The binder covered a surface of the bacterial molybdopterin biosynthesis sulfur carrier protein where several strands expose hydrophobic side chains, bordered by loops and by an arginine on a helix. It was an antibody Fv, numbered here sequentially along each chain.

Target sequence: MTIFVKLFAGFRENRFKVAKREVKDDCTIADVLEQLGIKEPELGVALIDGRHVTSDQVLHAGVTISLFPKVGGG

Starting design: VH: QVQLQESGPGLVKPSQTLSLTCSFSGFSITDELWAYGWIRQPSGKGLEWLAYIYYSGDTYYNPSLKSRLTISKDTSKNQVSLKITSVTAADTAVYFCARSYAFLFLYWGQGTLVTVSS VL: DIQMTQSTSSLSASVGDRVTITCRASQRINKILAWYQQKPGKAVKLLIYYADKLHSGVPSRFSGSGSGTDYTLTISSLQQEDFATYFCQQFFTLPPTFGQGTKLEIK

This is the structural model for those sequences.
């Protein structure tokens, strides 16, 4: 199935800002993180079409996910 | 250390365009993690989110006001601006700028009052 | 849109009192809720995020709780500087929306 992935801040380094990706049916946020080499403790927020979700959320075709790293100090 | 300061006209006549500017200190708006935006509060009422902008130039608007709002940035001045067209008395409010992480507003300005009156 | 309701618009209490302020969402928001403190002419301050997480630099007398649609902010021993208006905000989904506020008056 097709999804769209938006990355923020440091997650973009050596990756992309926005990408169309083909993923398996029943793919989760955690699966996408693994494919991108992002460890779950580094994830601050995940959104599906502007709605907060957890990393075990199963995705549907056509969704846009947004992945934010944790807020650093300062 | 992190500070935001709103600047606005104070008084605007109906049907005109309201322009607001937020100046930032203690950080640069070039940080891609943060959104920068505007929230307003009519007298004795709740807060209403208006718009965000990211360093990338991506913009987000409150759907109820989207046709009248324009948010923009000037990275060389470390500023974000908001325009609201065709104002009425309903646009009278204190206007706050804020810095946001995933729709959470961590840092706010102290607000500037804008009155729409003939 | 998710409507946030603070049923109490004004609340009076004395220094040292335990104060509870409530907030209700029109649908479940999975604890994706913040509390803010507003004083006239001053920048709004974030107190609590994710319903129960204390923001850095916020006094430990502030705490949050709740789940589903019902959330509370508690001040365990009210101080004179706590005179302010308190807002809840959901950031679960766009657009982010706020309660109307609860004004805390110290007597």
């Amino acid at each position: 199935m097709t999804i769209f992935v938006k990355l923020f801040a440091g997650f973009r380094e050596n990756r992309f800002k926005v990408a169309k990706r083909e993923v398996k049916d029943d793919c989760t946020i955690a699966d996408v993180l693994e494919q991108l080499g992002i460890k779950e403790p580094e994830l601050g927020v995940a959104l599906i079409d502007g709605r907060h979700v957890t990393s075990d959320q199963v995705l549907h075709a056509g969704v846009t996910i947004s992945l934010f790293p944790k807020v650093g100090g300062g | 250390q992190v500070q935001l300061q709103e600047s606005g006209p104070g008084l605007v006549k109906p049907s005109q365009t309201l322009s607001l500017t937020c100046s930032f200190s203690g950080f640069s708006i070039t940080d891609e993690l943060w959104a920068y935006g505007w929230i307003r509060q009519p007298s004795g009422k709740g807060l209403e989110w208006l718009a965000y902008i990211y360093y990338s130039g991506d913009t987000y608007y409150n759907p109820s006001l989207k046709s009248r709002l324009t948010i923009s940035k000037d990275t060389s001045k470390n500023q974000v601006s908001l325009k609201i067209t065709s104002v009425t008395a309903a646009d009278t409010a204190v206007y706050f700028c804020a810095r946001s992480y995933a729709f959470l507003f961590l840092y706010w300005g102290q607000g500037t009052l804008v009155t729409v009156s003939s | 849109d998710i409507q946030m309701t603070q049923s109490t618009s004004s609340l009076s209490a004395s220094v040292g009192d335990r104060v509870t302020i409530t907030c209700r969402a029109s649908q479940r928001i999975n604890k994706i809720l913040a509390w803010y403190q507003q004083k006239p002419g001053k920048a709004v301050k974030l107190l609590i995020y994710y319903a129960d997480k204390l923001h850095s630099g916020v006094p430990s007398r502030f705490s949050g709780s709740g789940s589903g649609t019902d959330y509370t902010l508690t001040i365990s021993s009210l101080q004179q500087e706590d005179f302010a208006t308190y807002f809840c905000q959901q950031f679960f989904t766009l657009p982010p929306t706020f309660g109307q506020g609860t004004k805390l008056e110290i007597k």

The structures were models, and every effect on binding came from calculation rather than experiment.

At the start, heavy-chain CDR-H3 lay across target V45, L47, F68 and V71. CDR-H1 reached target R12, P69 and V71, CDR-H2 met target K6 and F8, and the light chain rested against the target loop carrying R51 and H52. Each mutant was compared with the parent, meaning the best design up to that point.

## Heavy-chain Y60 and light-chain F92

Heavy-chain Y60→E + light-chain F92→V was predicted to weaken binding. In the parent, Y60 of CDR-H2 hydrogen-bonded to target K6, while F92 of CDR-L3 lay against target R51 and H52 and bonded to H52 through its backbone. The mutant could not be placed reliably. Valine probably covered less of that loop, but either mutation could have caused the loss.

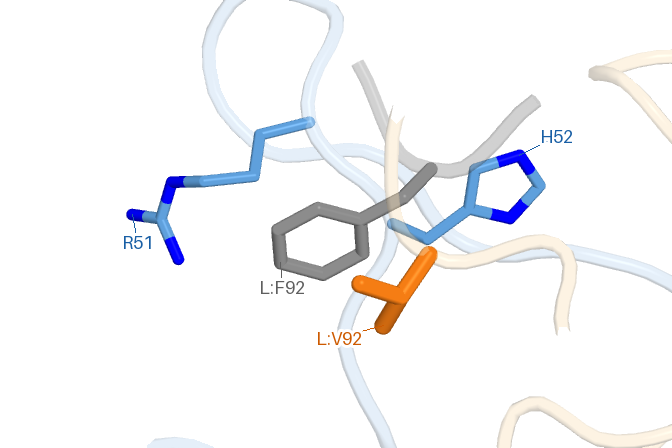
Light-chain F92→V beside target R51 and H52, with the old side chain gray, the new one orange and target residues blue. In every panel, a dashed line is a polar contact in that particular model; the text goes by what most predictions agree on, which may be fewer bonds.

## Heavy-chain E32 and light-chain F91

Heavy-chain E32→G + light-chain F91→R gave a large predicted loss. E32 in CDR-H1 had formed a salt bridge with target R12, and the backbone of F91 in CDR-L3 had hydrogen-bonded to target H52. No dependable model emerged, but glycine removed the negative charge, and arginine may have been unwelcome near target R51.

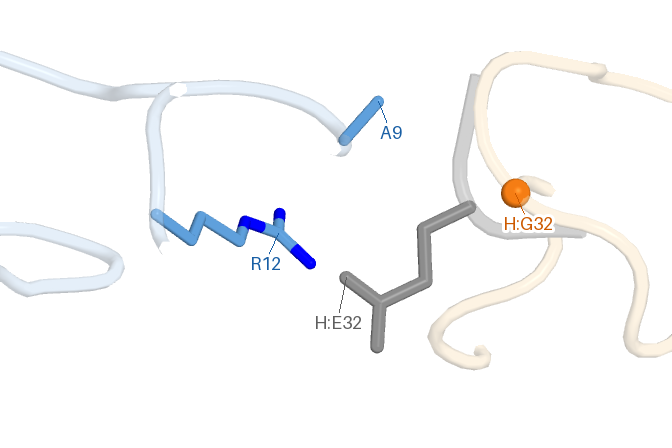
Heavy-chain E32→G, overlaid on the parent's pose, with target A9 and R12.

## Light-chain Y50

With light-chain Y50→V, predicted binding was much weaker. This CDR-L2 tyrosine had only grazed target V45, and the mutant's position on the target was uncertain, so the contacts did not explain the result. The ring may have supported neighboring binder loops.

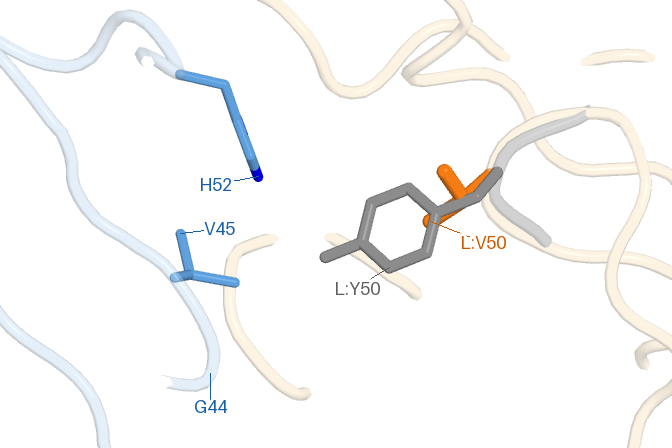
Light-chain Y50→V, overlaid on the parent's pose, with target G44, V45 and H52.

## Light-chain F91

Light-chain F91→G alone was predicted to weaken binding greatly, and left no trustworthy pose. The parent's hydrogen bond to target H52 used the backbone, which glycine also has. The side chain therefore seemed to matter, perhaps by filling space beside H52 and holding CDR-L3 in shape.

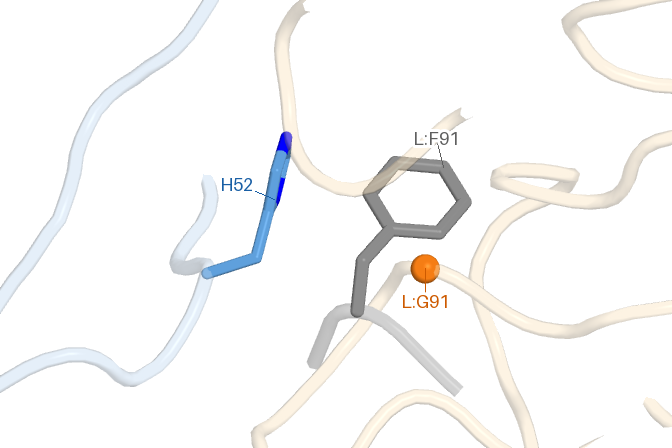
Light-chain F91→G beside target H52.

## Heavy-chain Y101 and light-chain F91

The heavy-chain Y101→M + light-chain F91→Q mutant was expected to be a far weaker binder. Y101 in CDR-H3 had nestled against target V45, F68 and V71 and hydrogen-bonded to the backbone of target P69. Methionine offered neither a flat ring nor a hydroxyl, while glutamine removed the ring near target H52. The complex was not modelled convincingly, and the two effects could not be separated.

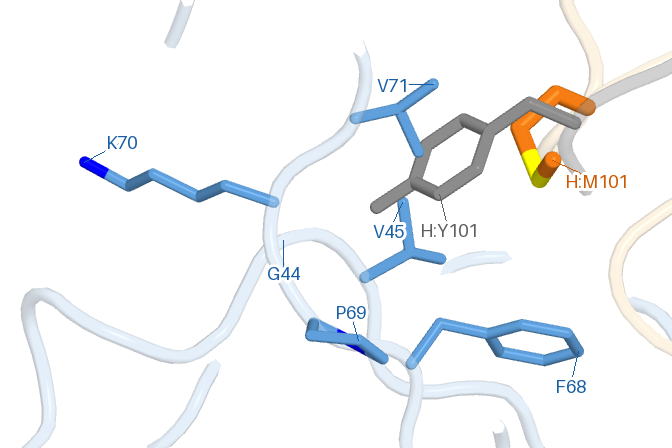
Heavy-chain Y101→M among target V45, F68, P69 and V71.

## Heavy-chain E32

A large predicted loss followed heavy-chain E32→Y. The glutamate had lain along target R12 and paired with its charge, and the mutant had no reliable placement. This single mutation suggested that the position needed an acid, although tyrosine's bulk may also have interfered.

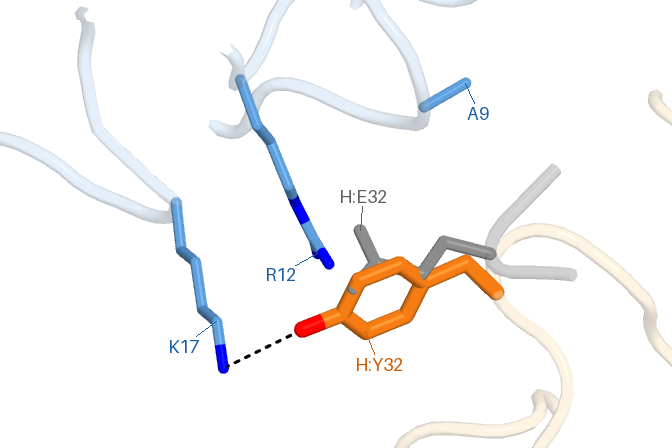
Heavy-chain E32→Y near target A9, R12 and K17.

## Heavy-chain L33 and Y101

Predicted binding was far weaker for heavy-chain L33→V + Y101→F. L33 in CDR-H1 had touched target P69 and V71, adjoining the patch under heavy-chain Y101. Although conservative, these mutations shortened one side chain and removed from the other the hydroxyl that probably bonded to target P69. No credible pose resulted, and neither could be blamed alone.

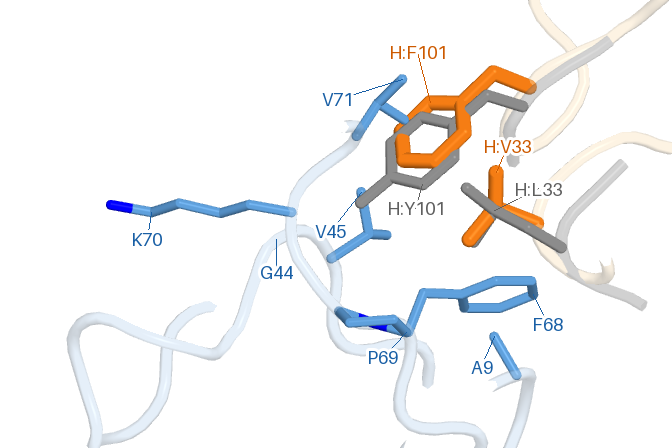
Heavy-chain L33→V + Y101→F with target A9, V45, F68, P69 and V71.

## Heavy-chain F103

Heavy-chain F103→Y was predicted to strengthen binding, and this mutant became the parent. The CDR-H3 phenylalanine had rested on target L47 and G50. Tyrosine lay against target G50 and H52 and added a hydrogen bond to the G50 backbone, plausibly satisfying an exposed polar group of that loop. Nearby, target H52 gained a hydrogen bond from the backbone of heavy-chain A102, while its side chain lost the bond to the backbone of light-chain F92.

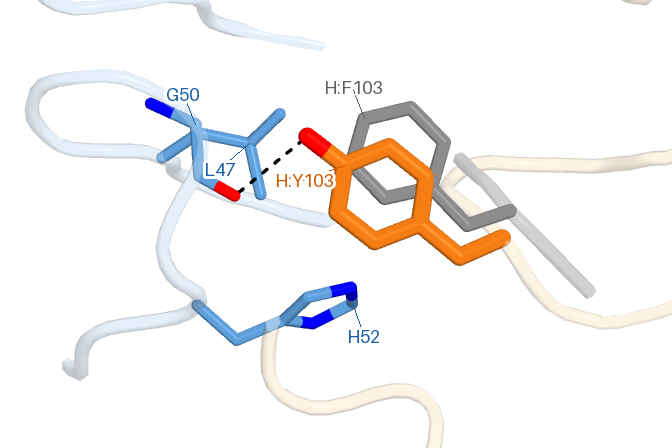
Heavy-chain F103→Y with target L47, G50 and H52.

## Heavy-chain Y101 and light-chain I32

Heavy-chain Y101→I + light-chain I32→S brought a large predicted loss and an uncertain pose. Isoleucine could not replace the tyrosine's hydrogen bond to target P69, and probably fitted the hydrophobic patch differently. I32 in CDR-L1 had leaned on target H52, where a small polar serine would offer little surface. Both mutations may have contributed.

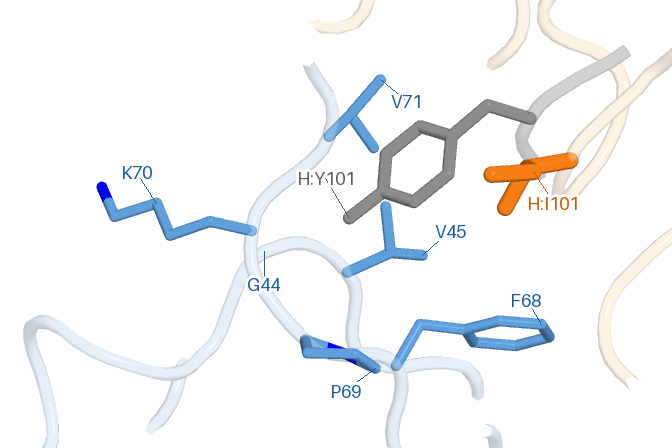
Heavy-chain Y101→I among target V45, F68, P69 and V71.

## Light-chain I32 and F91

Light-chain I32→L + F91→Y was expected to make a much weaker binder. In the parent, both side chains touched target H52, and the F91 backbone hydrogen-bonded to it. Altered branching together with an added hydroxyl may have crowded the histidine's surroundings, but without a dependable model the cause remained open.

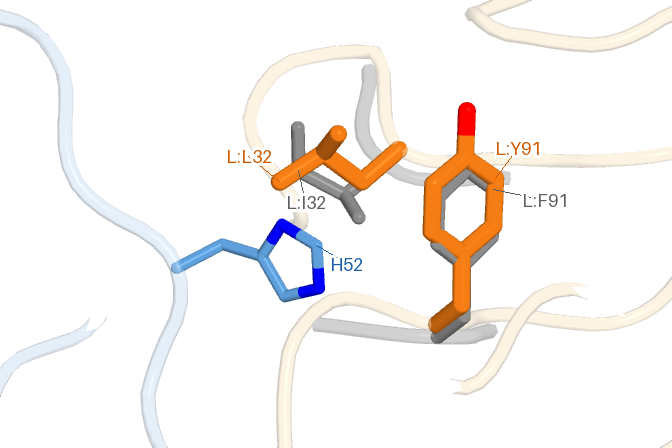
Light-chain I32→L + F91→Y around target H52.

## Light-chain H55

Light-chain H55→Q left predicted binding about the same and was not kept. Neither side chain at this CDR-L2 position made lasting contact with the target. Light-chain F92 lost its packing against target H52, at no evident cost.

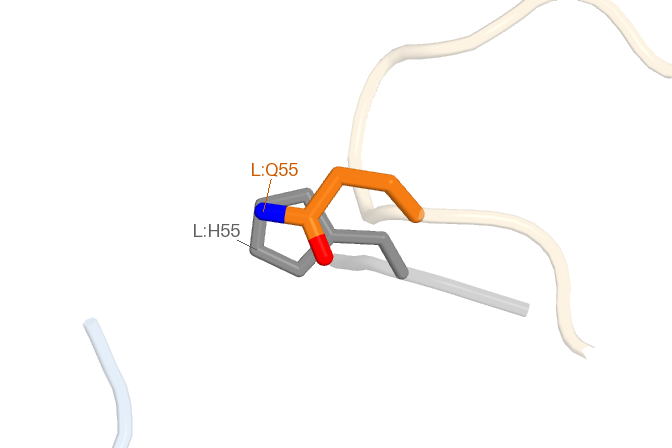
Light-chain H55→Q, with no target residue near enough to draw.

## Heavy-chain Y60

Predicted binding was essentially unchanged by heavy-chain Y60→N, so the parent stayed. Here the tyrosine only brushed target K6, and asparagine made no steady contact. The ring seemed dispensable, hinting that the earlier loss with heavy-chain Y60→E came from the added charge or from light-chain F92→V.

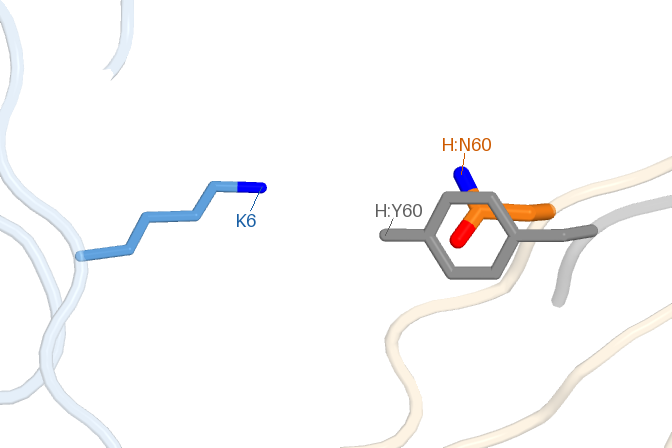
Heavy-chain Y60→N near target K6.

## Heavy-chain L106

Heavy-chain L106→D gave a predicted gain and was carried forward. Neither leucine nor aspartate at this CDR-H3 position steadily touched the target, but heavy-chain D58 in CDR-H2 acquired a salt bridge with target K6. The effect was presumably indirect, perhaps a shift at the base of CDR-H3 that altered how the binder sat. The contacts did not show how the two changes were linked.

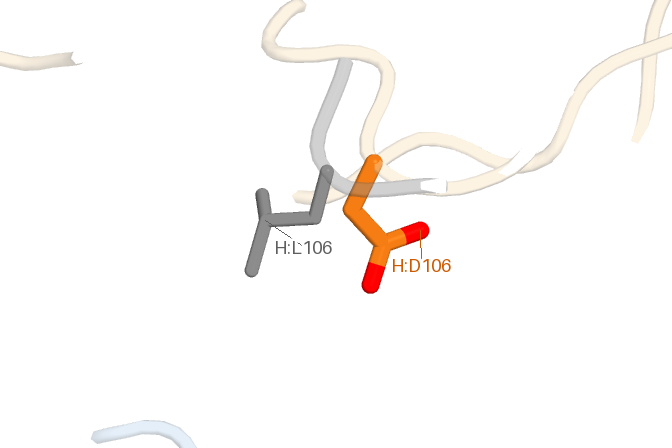
Heavy-chain L106→D, with no target residue close enough to appear.

## Light-chain H55 on the new parent

On the parent now carrying heavy-chain D106, light-chain H55→Q again made no appreciable difference to predicted binding and was not retained. Neither residue engaged the target consistently, as would fit a position outside the interface.

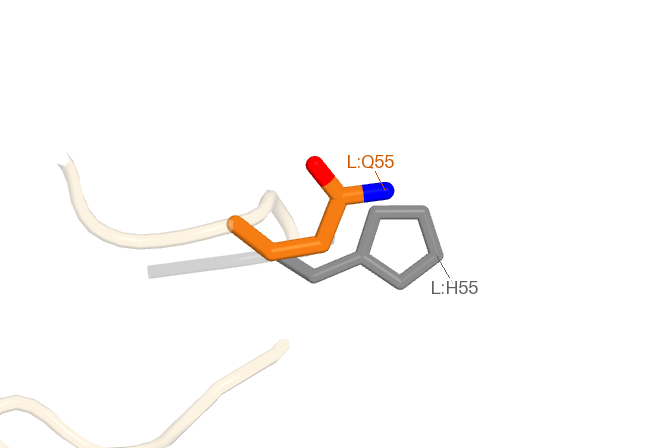
Light-chain H55→Q, with no target residue within drawing range.

## Heavy-chain L33 and Y101 revisited

Heavy-chain L33→I + Y101→K was predicted to weaken binding severely. The parent's L33 touched target A9, P69 and V71, and its Y101 still covered target V45, F68 and V71. The mutant could not be positioned with confidence. Lysine would bring a charge onto a hydrophobic surface, a likely penalty, though isoleucine's different branching may also have hurt.

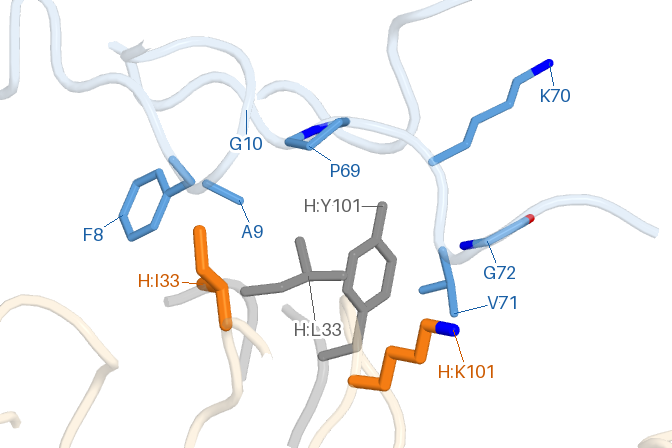
Heavy-chain L33→I + Y101→K, overlaid on the parent's pose, with target F8, A9, P69 and V71.

## Heavy-chain S56 and Y103

Heavy-chain S56→D + Y103→F produced a large predicted loss. In CDR-H2, S56 had made no steady contact, whereas aspartate formed salt bridges with target R12 and K17. Heavy-chain Y55 gained hydrogen bonds to target R12 and the A9 backbone, but heavy-chain E32 lost its salt bridge, suggesting competition for R12.

Phenylalanine at heavy-chain 103 gave up the hydrogen bond to target G50 and only skimmed L47, G50 and H52. Target H52 lost its bond to heavy-chain A102 and its packing with light-chain F91, though it regained the bond to light-chain F92. The new salt bridges evidently did not offset these disturbances.

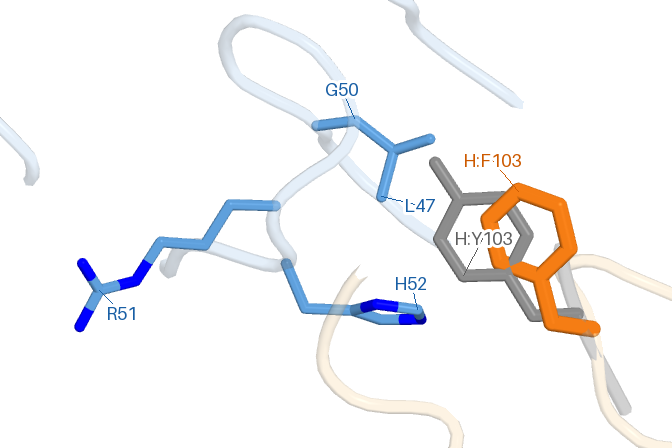
Heavy-chain Y103→F with target L47, G50, R51 and H52.

## Heavy-chain Y103 and light-chain F91

Predicted binding was stronger with heavy-chain Y103→H + light-chain F91→Y, and both mutations were kept. Histidine preserved the hydrogen bond to the target G50 backbone without the tyrosine's packing against target L47, G50 and H52. Light-chain Y91 held target H52 as phenylalanine had, and heavy-chain E32 gained packing against target R12.

Light-chain F91→Y had earlier been part of a large predicted loss alongside I32→L. Either the leucine caused that loss, or the smaller histidine now made room for the hydroxyl. No mutant tested either of the present mutations alone.

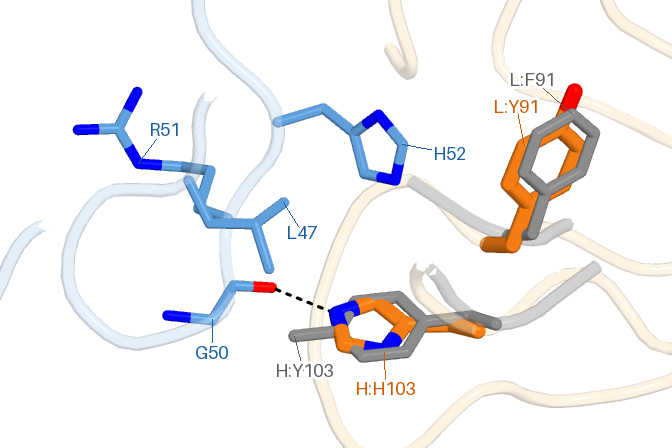
Heavy-chain Y103→H + light-chain F91→Y with target L47, G50, R51 and H52.

## Heavy-chain A102 and light-chain T93

The heavy-chain A102→P + light-chain T93→S mutant was expected to be a much weaker binder. In CDR-H3, proline kept alanine's contact with target V45 and its backbone bond to target H52, and also reached target F68. In CDR-L3, serine touched target R51 as threonine had.

Farther away, heavy-chain E32 lost both its packing and its salt bridge with target R12, and heavy-chain Y60 lost its bond to target K6. Heavy-chain Y55 newly bonded to the target A9 backbone, and light-chain L94 met target G50. The binder may have shifted at the expense of the R12 pairing, though which mutation drove this was unclear.

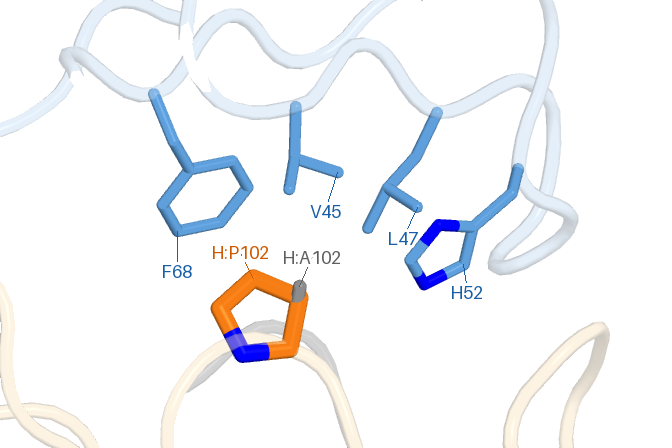
Heavy-chain A102→P with target V45, L47, H52 and F68.

## The best design and what the target favored

The best design carried heavy-chain F103→H + heavy-chain L106→D + light-chain F91→Y. Its predicted binding was far stronger than that of the start, and its interface was modelled with confidence.

Final design: VH: QVQLQESGPGLVKPSQTLSLTCSFSGFSITDELWAYGWIRQPSGKGLEWLAYIYYSGDTYYNPSLKSRLTISKDTSKNQVSLKITSVTAADTAVYFCARSYAHLFDYWGQGTLVTVSS VL: DIQMTQSTSSLSASVGDRVTITCRASQRINKILAWYQQKPGKAVKLLIYYADKLHSGVPSRFSGSGSGTDYTLTISSLQQEDFATYFCQQYFTLPPTFGQGTKLEIK

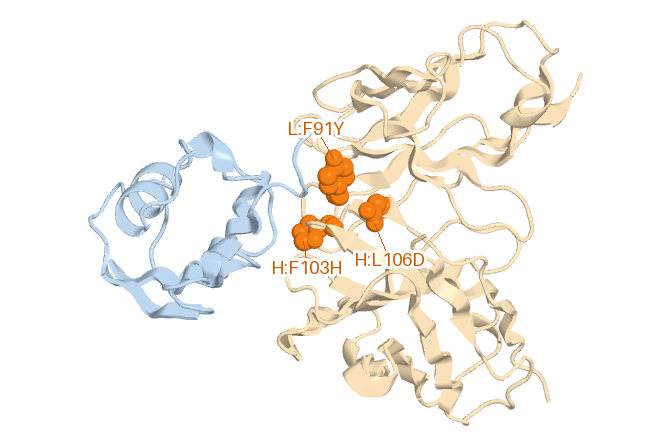
The whole final complex, with the target pale blue, the binder pale orange and side chains that differ from the start as orange spheres.

The predictions favored tyrosine at heavy-chain 101, covering target V45, F68 and V71 while bonding to the P69 backbone, with heavy-chain L33 alongside. Every replacement of either fared badly, though always with a second mutation. They also favored glutamate at heavy-chain 32, paired with target R12.

At the target's G50 to H52 loop, the models preferred a ring able to donate a hydrogen bond at heavy-chain 103 and an aromatic residue at light-chain 91, with light-chain I32, light-chain F92 and heavy-chain A102 completing the surroundings of H52. Aspartate at heavy-chain 106 and tyrosine at light-chain 50 were favored despite little direct contact, whereas heavy-chain 60 tolerated asparagine and light-chain 55 glutamine.

The predictions argued against stripping the central aromatic rings, removing hydrogen bonds to the target's backbone, or adding contacts at the cost of the salt bridge between heavy-chain E32 and target R12.